Mutations in an antibody Fv modelled against a DUF6881 protein

The target is a DUF6881 domain-containing protein from Archangiaceae, and the sequence used may represent a single domain of it. The binding site consists mostly of loops, with contributions from helix and strand residues. All effects on binding described here, like the structures behind them, are computed predictions and not laboratory measurements.

Target sequence: MRYSAVRWLHPGQDFPVLLLSEHDDAGWEQRKVDVYRDGRVGFADAQEAHETQLACVRIPGLDDVAKEMAFDPTVLTREEFEHHWARRKSGGTDYWKSVLRSHGRTPGP

Starting Fv: VH: QVQLVQSGAEVKKPGASVKVSCKAFGYNFTLSFIHWVRQAPGQGLEWVGWIPAAYGDTRYAQKFQGRVTMTRDTSISTAYMELSRLRSDDTAVYYCARLFVLTPSQFLDYWGQGTMVTVSS VL: DIQMTQSPSSVSASVGDRVTIACQASQSIFKNLNWYQQRPGKAPQLLIYKASSLESGVPSRFSGSGSGTDFTLTINSLQPEDFATYYCQQFHRTTATFGGGTKLEIK

A model of the two together, with the target as the first chain:
């Protein structure tokens, strides 16, 4: 299992700005939380989906993701991911905005 | 700008093979699936299959199993589709299209210009 | 493979009309359905994704609905630029297939 936080750098409101994901070793997404700029979230696993759904694609390693200027990946621990996953329904916008601030890095030039 | 540029038109005889190329610009090619979609003259879109640029494993529509081979060369950001044992009803425009793997929605956002393949005796 | 049945195959309409196009999947695809617009001689362009979400820059007169097996695309108050062919496309799990298309022609 791999755990990641990928910051998506764009100016809009219609797509997430932080993608929290669990992937298996073959690169298939198992759980996700998509965090929007205003603190709304979508989340999904095999059993439920709210405002998003699991990707039907394989994701390459984070080194390849980091080569894309609009995306800024960070490795998560399982414990960090589980903490956010547990709050997918109860977290509220203030919690999720604080999560965005803790991941507030920009890619270098 | 994200762009997919395909190889030029081809004229083939029945029984031959054709290999169409699709070169990607403006993004990290390994962050995509390349889909191939064809359109016979006056007809609808027909999905042929896909290849993940990072992994190279493929999925083909059942109709094309055994006749199509999709490959890619990551060093030049290029995907290929080869169709063998051509027949006249393979005459079509062949498109490549990108599925970007990092966006949460699954759609084909950028398309190549198309490659006309004409199969005639 | 999942089969996509699209109807009607063509429709004649006038500017200002409301048009509805249907798409049916052979098995449940949840909301894994996209709509594309294709003008003659051009590659298709994404119009709607996840059954009902409009792609950036798509006019609000377009709307999509449905889930499971039955989906619709609606165009309210048809404009001259809307006369094109429309395709639904499923992307459920790891496959993708297109409907047969609906040609929208000026009356």

Numbering is sequential along each chain and follows no antibody scheme. In the starting model, the heavy-chain loops cover target residues V57 to P60, D64, V65, E68 and F71, and reach across to target W8 and P16. The light chain meets target F15, W28 and Q53. Each variant is built from and compared with the parent sequence, meaning the best design up to that point.

Heavy-chain V101E replaces a CDR-H3 valine that rests against target V57 and I59. The mutation is predicted to diminish binding and is dropped. The glutamate cannot be placed reliably in the model, but burying a charge between aliphatic side chains is probably costly.

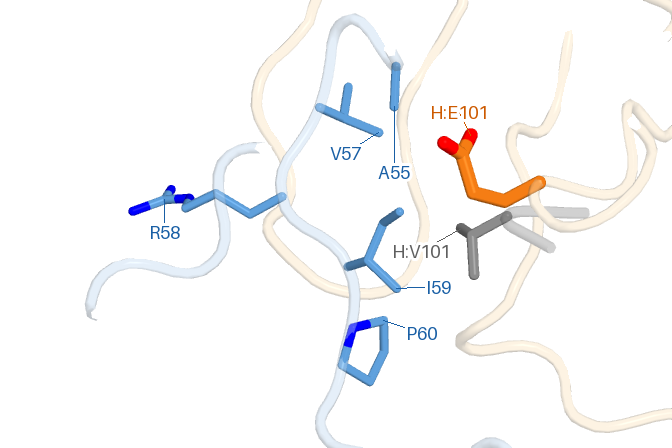
Heavy-chain V101E beside target A55 and V57 to P60, with the old side chain in gray, the new one in orange and target residues in blue. Here and below, any dashes link polar atoms that lie close in one sampled model; some don't hold up in repeat predictions, and the text doesn't count them.

Light-chain F30K changes a CDR-L1 phenylalanine that has no consistent contact with the target. The variant comes out ahead in the prediction and becomes the parent sequence. The lysine has no consistent contact either, so the contacts do not explain the gain.

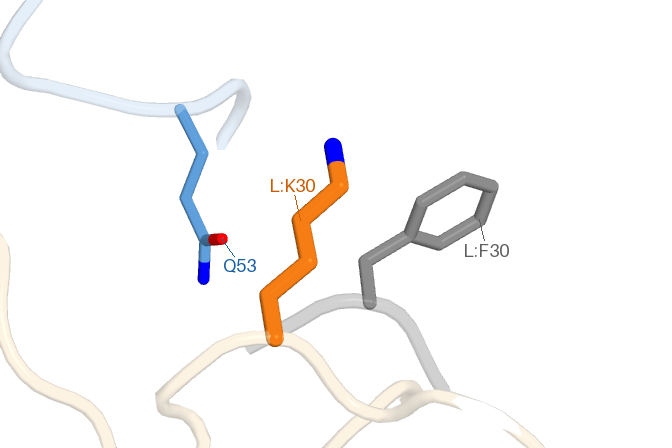
Light-chain F30K, shown with target Q53.

Heavy-chain N28T alters a CDR-H1 asparagine that hydrogen-bonds to the backbone of target D64. Predicted affinity is much higher, and the mutation is kept. The threonine lies against target K67 and E68 and hydrogen-bonds to E68 through both its side chain and its backbone, while heavy-chain T30 gains a hydrogen bond to target D64. A compact, beta-branched residue may seat this loop better against the end of the target helix.

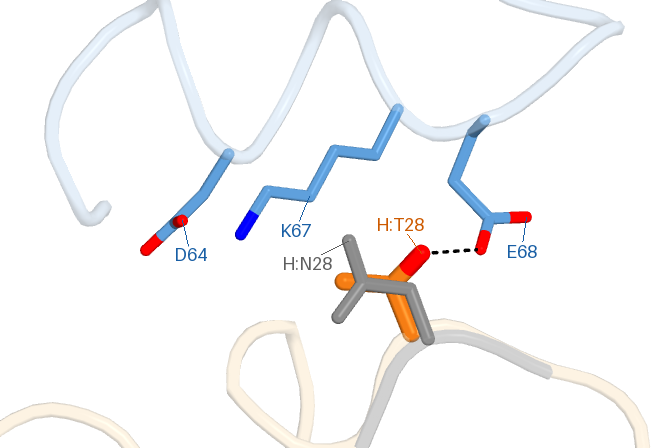
Heavy-chain N28T with target D64, K67 and E68.

Heavy-chain Y27K replaces the neighboring tyrosine, which only grazes target E68. The predicted effect is strongly negative, so the tyrosine stays. Although the lysine packs against target E68, heavy-chain T28 loses target K67, heavy-chain T30 loses its bond to target D64, and heavy-chain F100 leaves target E68. New contacts with target V57 and P60 elsewhere do not compensate. The aromatic ring probably supports the shape of CDR-H1.

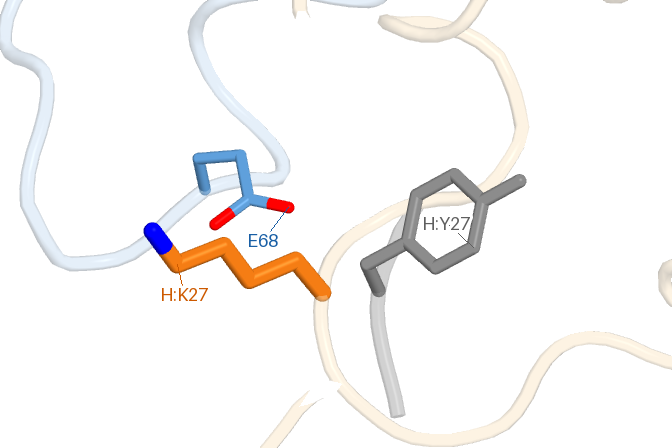
Heavy-chain Y27K next to target E68.

Light-chain Y49W enlarges a framework aromatic that sits against target F15. Predicted binding is essentially unchanged, and the parent sequence is retained. Tryptophan makes the same contact, suggesting that either ring system is sufficient.

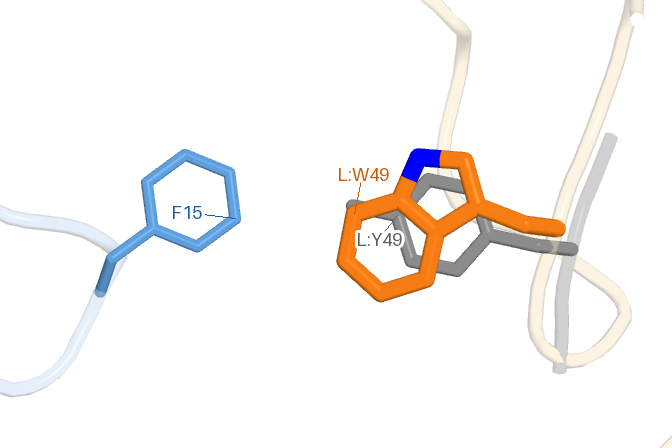
Light-chain Y49W with target F15.

Heavy-chain Q106R changes a CDR-H3 glutamine in contact with target C56. It is predicted to boost binding and is carried forward. The arginine keeps that contact, adds packing against target Q53 and hydrogen-bonds to the backbone of target L54. Its length and hydrogen-bond donors plausibly suit a loop with accessible backbone carbonyls. Nearby contacts also shift: heavy-chain F33 gains target C56 and heavy-chain W50 and P52 gain target V57, whereas heavy-chain Y55 loses target I59 and heavy-chain V101 loses target V57.

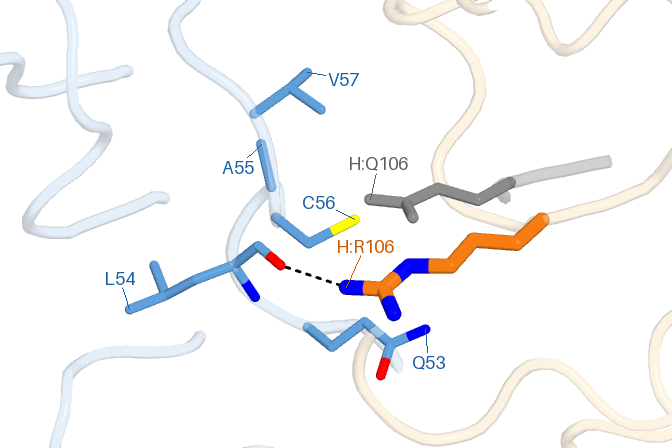
Heavy-chain Q106R alongside target Q53 to V57.

Heavy-chain L102G and P104I are combined with light-chain H92N. In the parent sequence, the leucine contacts target V65 and F71, the proline contacts target W8 and P16, and the histidine brushes target Q53. The variant underperforms by a wide margin in silico and is discarded. The glycine only skims target W8, L19 and F71, the isoleucine lies against target F15, and the asparagine has no stable partner. Lost hydrophobic packing and a more flexible CDR-H3 are likely causes, although no mutation is tested alone.

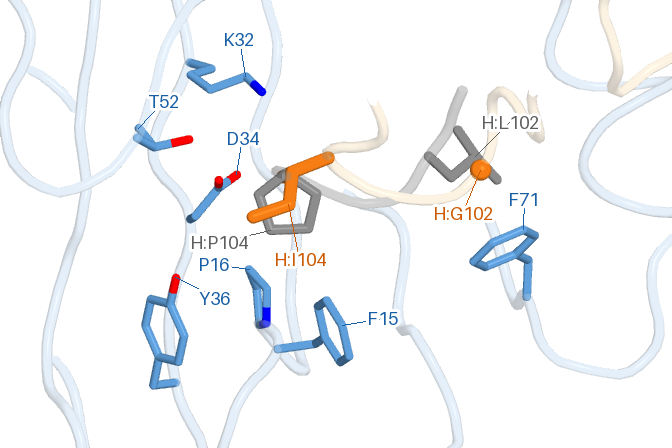
Heavy-chain P104I and L102G among target residues including F15, P16, Y36 and F71.

Heavy-chain T103D replaces a threonine that leans on target W8. Predicted affinity is lower, and the threonine is retained. The aspartate still meets the tryptophan, but a carboxylate is probably a poorer neighbor for that largely nonpolar ring. Elsewhere, contacts shift from target C56 and V57 toward R58 and I59.

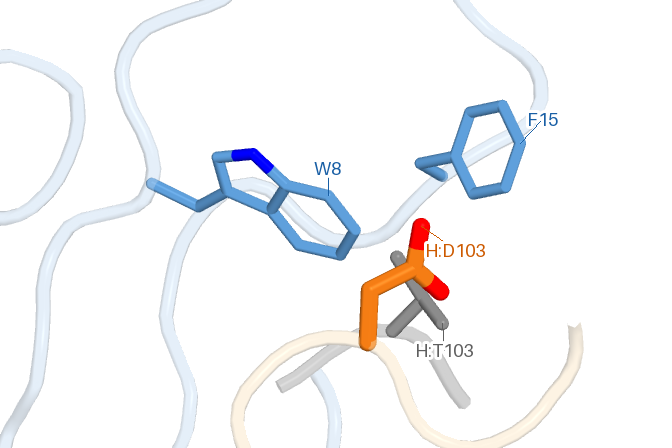
Heavy-chain T103D with target W8 and F15.

Heavy-chain W50M exchanges a CDR-H2 tryptophan that packs against target V57. This variant comes out far behind in the prediction and is not kept. Methionine hardly reaches the valine, heavy-chain F33 loses target C56, and heavy-chain V101 loses target I59, though contacts with target F15 and Q53 appear elsewhere. The broad, rigid indole may both cover the valine and brace the surrounding loops.

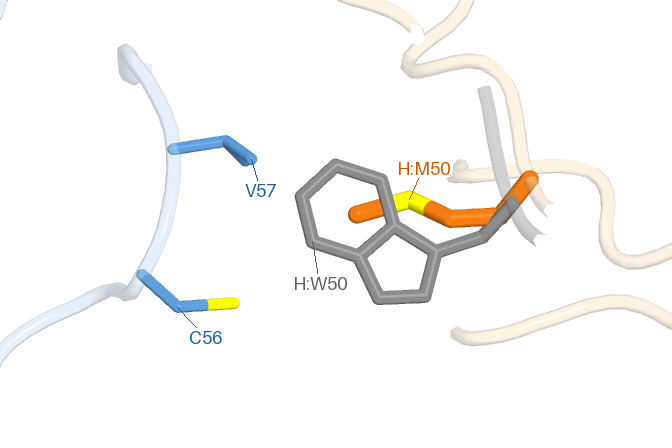
Heavy-chain W50M near target C56 and V57.

Heavy-chain T28V and F33I are combined with light-chain H92Y. Beforehand, the threonine contacts target K67 and E68, the phenylalanine contacts target C56 and V57, and the histidine lightly touches target Q53. The predicted effect is positive, and all three mutations enter the parent sequence. The valine gives up the side-chain hydrogen bond to target E68 but keeps the packing and the backbone bond, which suggests that shape matters more here than the hydroxyl. The isoleucine retains only target V57, and the tyrosine remains marginal to target Q53. Light-chain N32 gains a hydrogen bond to target Q53, while heavy-chain L31 loses target E68. The gain cannot be assigned to any one mutation.

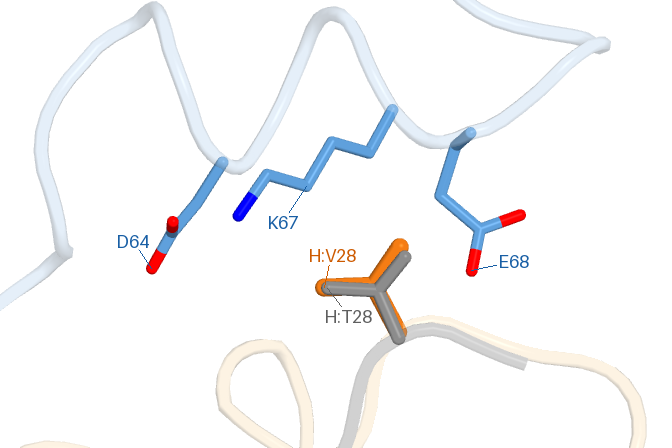
Heavy-chain T28V with target D64, K67 and E68.

Heavy-chain A54Y, Y55W and D57R change CDR-H2 together. The alanine touches target P60, the tyrosine lies along target R58, and the aspartate forms a salt bridge with that arginine. The combination is predicted to diminish binding sharply and is dropped. The new tyrosine spans target R58 to P60 and the tryptophan reaches target W28, V57 and R58, but the new arginine finds no lasting contact. Crowding by the larger rings or repulsion from target R58 could be responsible, and this variant does not separate the two.

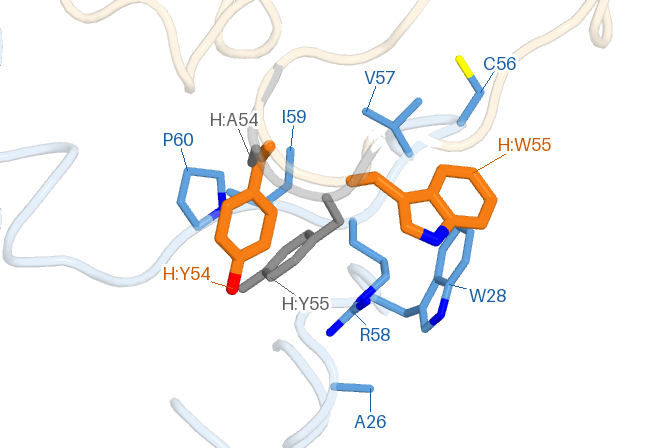
Heavy-chain Y55W and A54Y with target residues including W28 and V57 to P60.

Heavy-chain F100L and R106G are made alongside light-chain N32Y. The phenylalanine contacts target E68 and F71, the arginine engages target Q53, L54 and C56, and the asparagine hydrogen-bonds to target Q53. The variant underperforms in silico, leaving the parent sequence in place. Leucine keeps only target F71, and glycine makes no regular contact. The tyrosine packs against target T52 and Q53 and bonds to the T52 backbone. Among other shifts, heavy-chain T30 loses its bond to target D64. Removal of the arginine is a plausible contributor, though its effect is not isolated here.

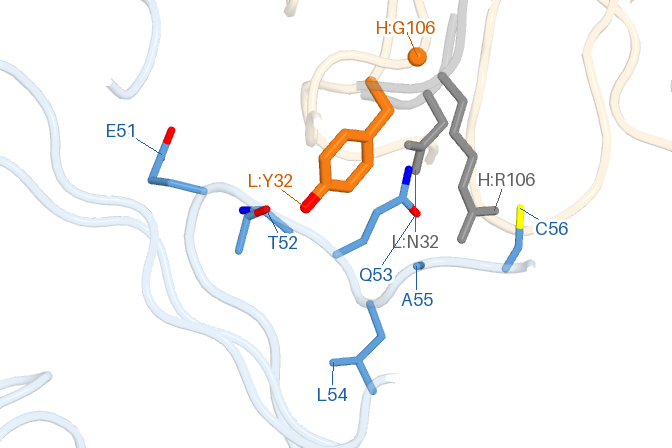
Light-chain N32Y and heavy-chain R106G along target E51 to C56.

Heavy-chain D57Q neutralizes the aspartate that pairs with target R58. Predicted affinity is about the same, and the mutation is not adopted. The salt bridge disappears, and the glutamine makes only glancing contact with target W28. The ion pair therefore seems to add little, and its loss alone is unlikely to explain the result of the CDR-H2 triple mutation.

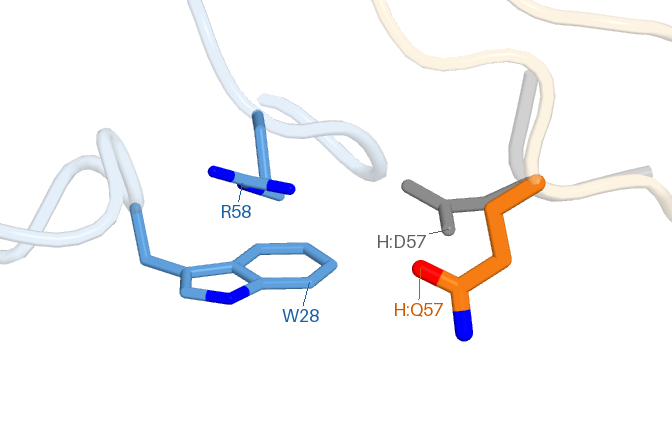
Heavy-chain D57Q with target W28 and R58.

Light-chain F91L shortens a CDR-L3 residue that rests on target C56. The variant comes out level in the prediction, so the parent sequence stands. The leucine has no persistent target contact, but heavy-chain W50 now reaches target C56 and may make up the difference.

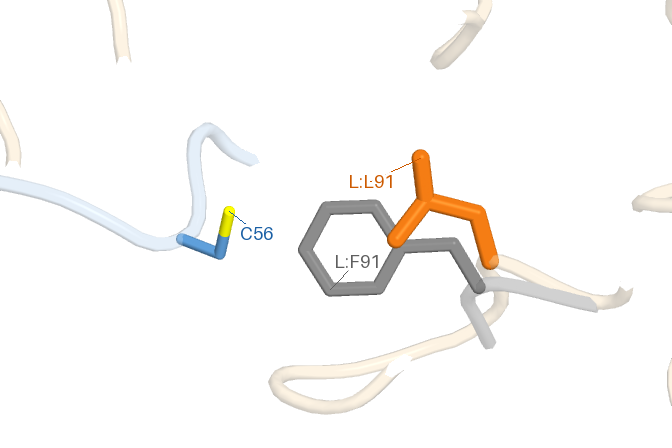
Light-chain F91L beside target C56.

Heavy-chain R106T replaces the arginine that packs against target Q53 and C56 and hydrogen-bonds to target Q53 and the L54 backbone. The predicted effect is negative, and the arginine stays. Threonine scarcely reaches target Q53, and light-chain N32 also loses its bond to that residue. Together with the glutamine and glycine results, this suggests that the position benefits from the reach and hydrogen bonding of arginine.

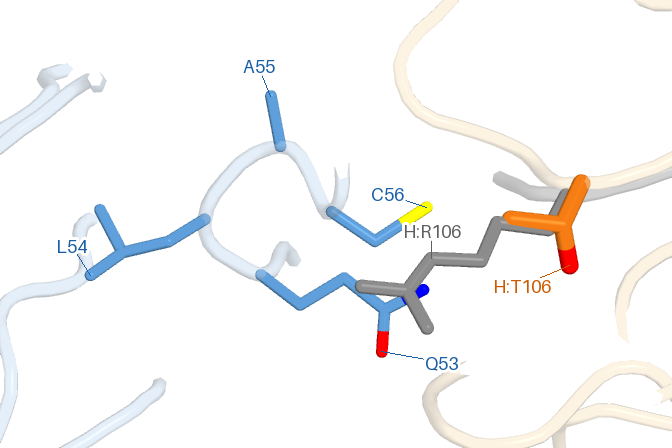
Heavy-chain R106T alongside target Q53 to C56.

The best design of the series carries heavy-chain N28V (by way of threonine), F33I and Q106R, together with light-chain F30K and H92Y. Its predicted affinity is much higher than that of the starting Fv, and its interface is modelled with confidence.

Final Fv: VH: QVQLVQSGAEVKKPGASVKVSCKAFGYVFTLSIIHWVRQAPGQGLEWVGWIPAAYGDTRYAQKFQGRVTMTRDTSISTAYMELSRLRSDDTAVYYCARLFVLTPSRFLDYWGQGTMVTVSS VL: DIQMTQSPSSVSASVGDRVTIACQASQSIKKNLNWYQQRPGKAPQLLIYKASSLESGVPSRFSGSGSGTDFTLTINSLQPEDFATYYCQQFYRTTATFGGGTKLEIK

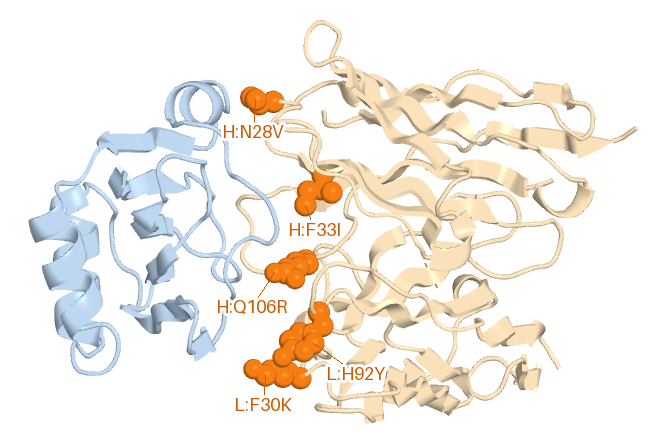
The final complex, with the target in pale blue, the Fv in pale orange and side chains that differ from the start as orange spheres.

Against this target, the predictions favor an interface carried mainly by the heavy chain. In CDR-H1, they favor a small beta-branched residue at heavy-chain position 28, facing target K67 and E68, with tyrosine retained at heavy-chain position 27. Target V57 and I59 are best met by nonpolar side chains, notably heavy-chain W50 and V101, and the target loop from Q53 to C56 by arginine at heavy-chain position 106. Heavy-chain F100, L102 and P104 cover the hydrophobic surface formed by target F71, V65, W8 and P16, although the evidence for them comes only from combined mutations. Lysine is preferred to phenylalanine at light-chain position 30, while light-chain positions 49 and 91 and heavy-chain position 57 tolerate the substitutions tried. The predictions disfavor acidic residues at heavy-chain positions 101 and 103, flexible replacements for the rings at heavy-chain positions 27 and 50, a short side chain at heavy-chain position 106, and added bulk combined with charge reversal in CDR-H2.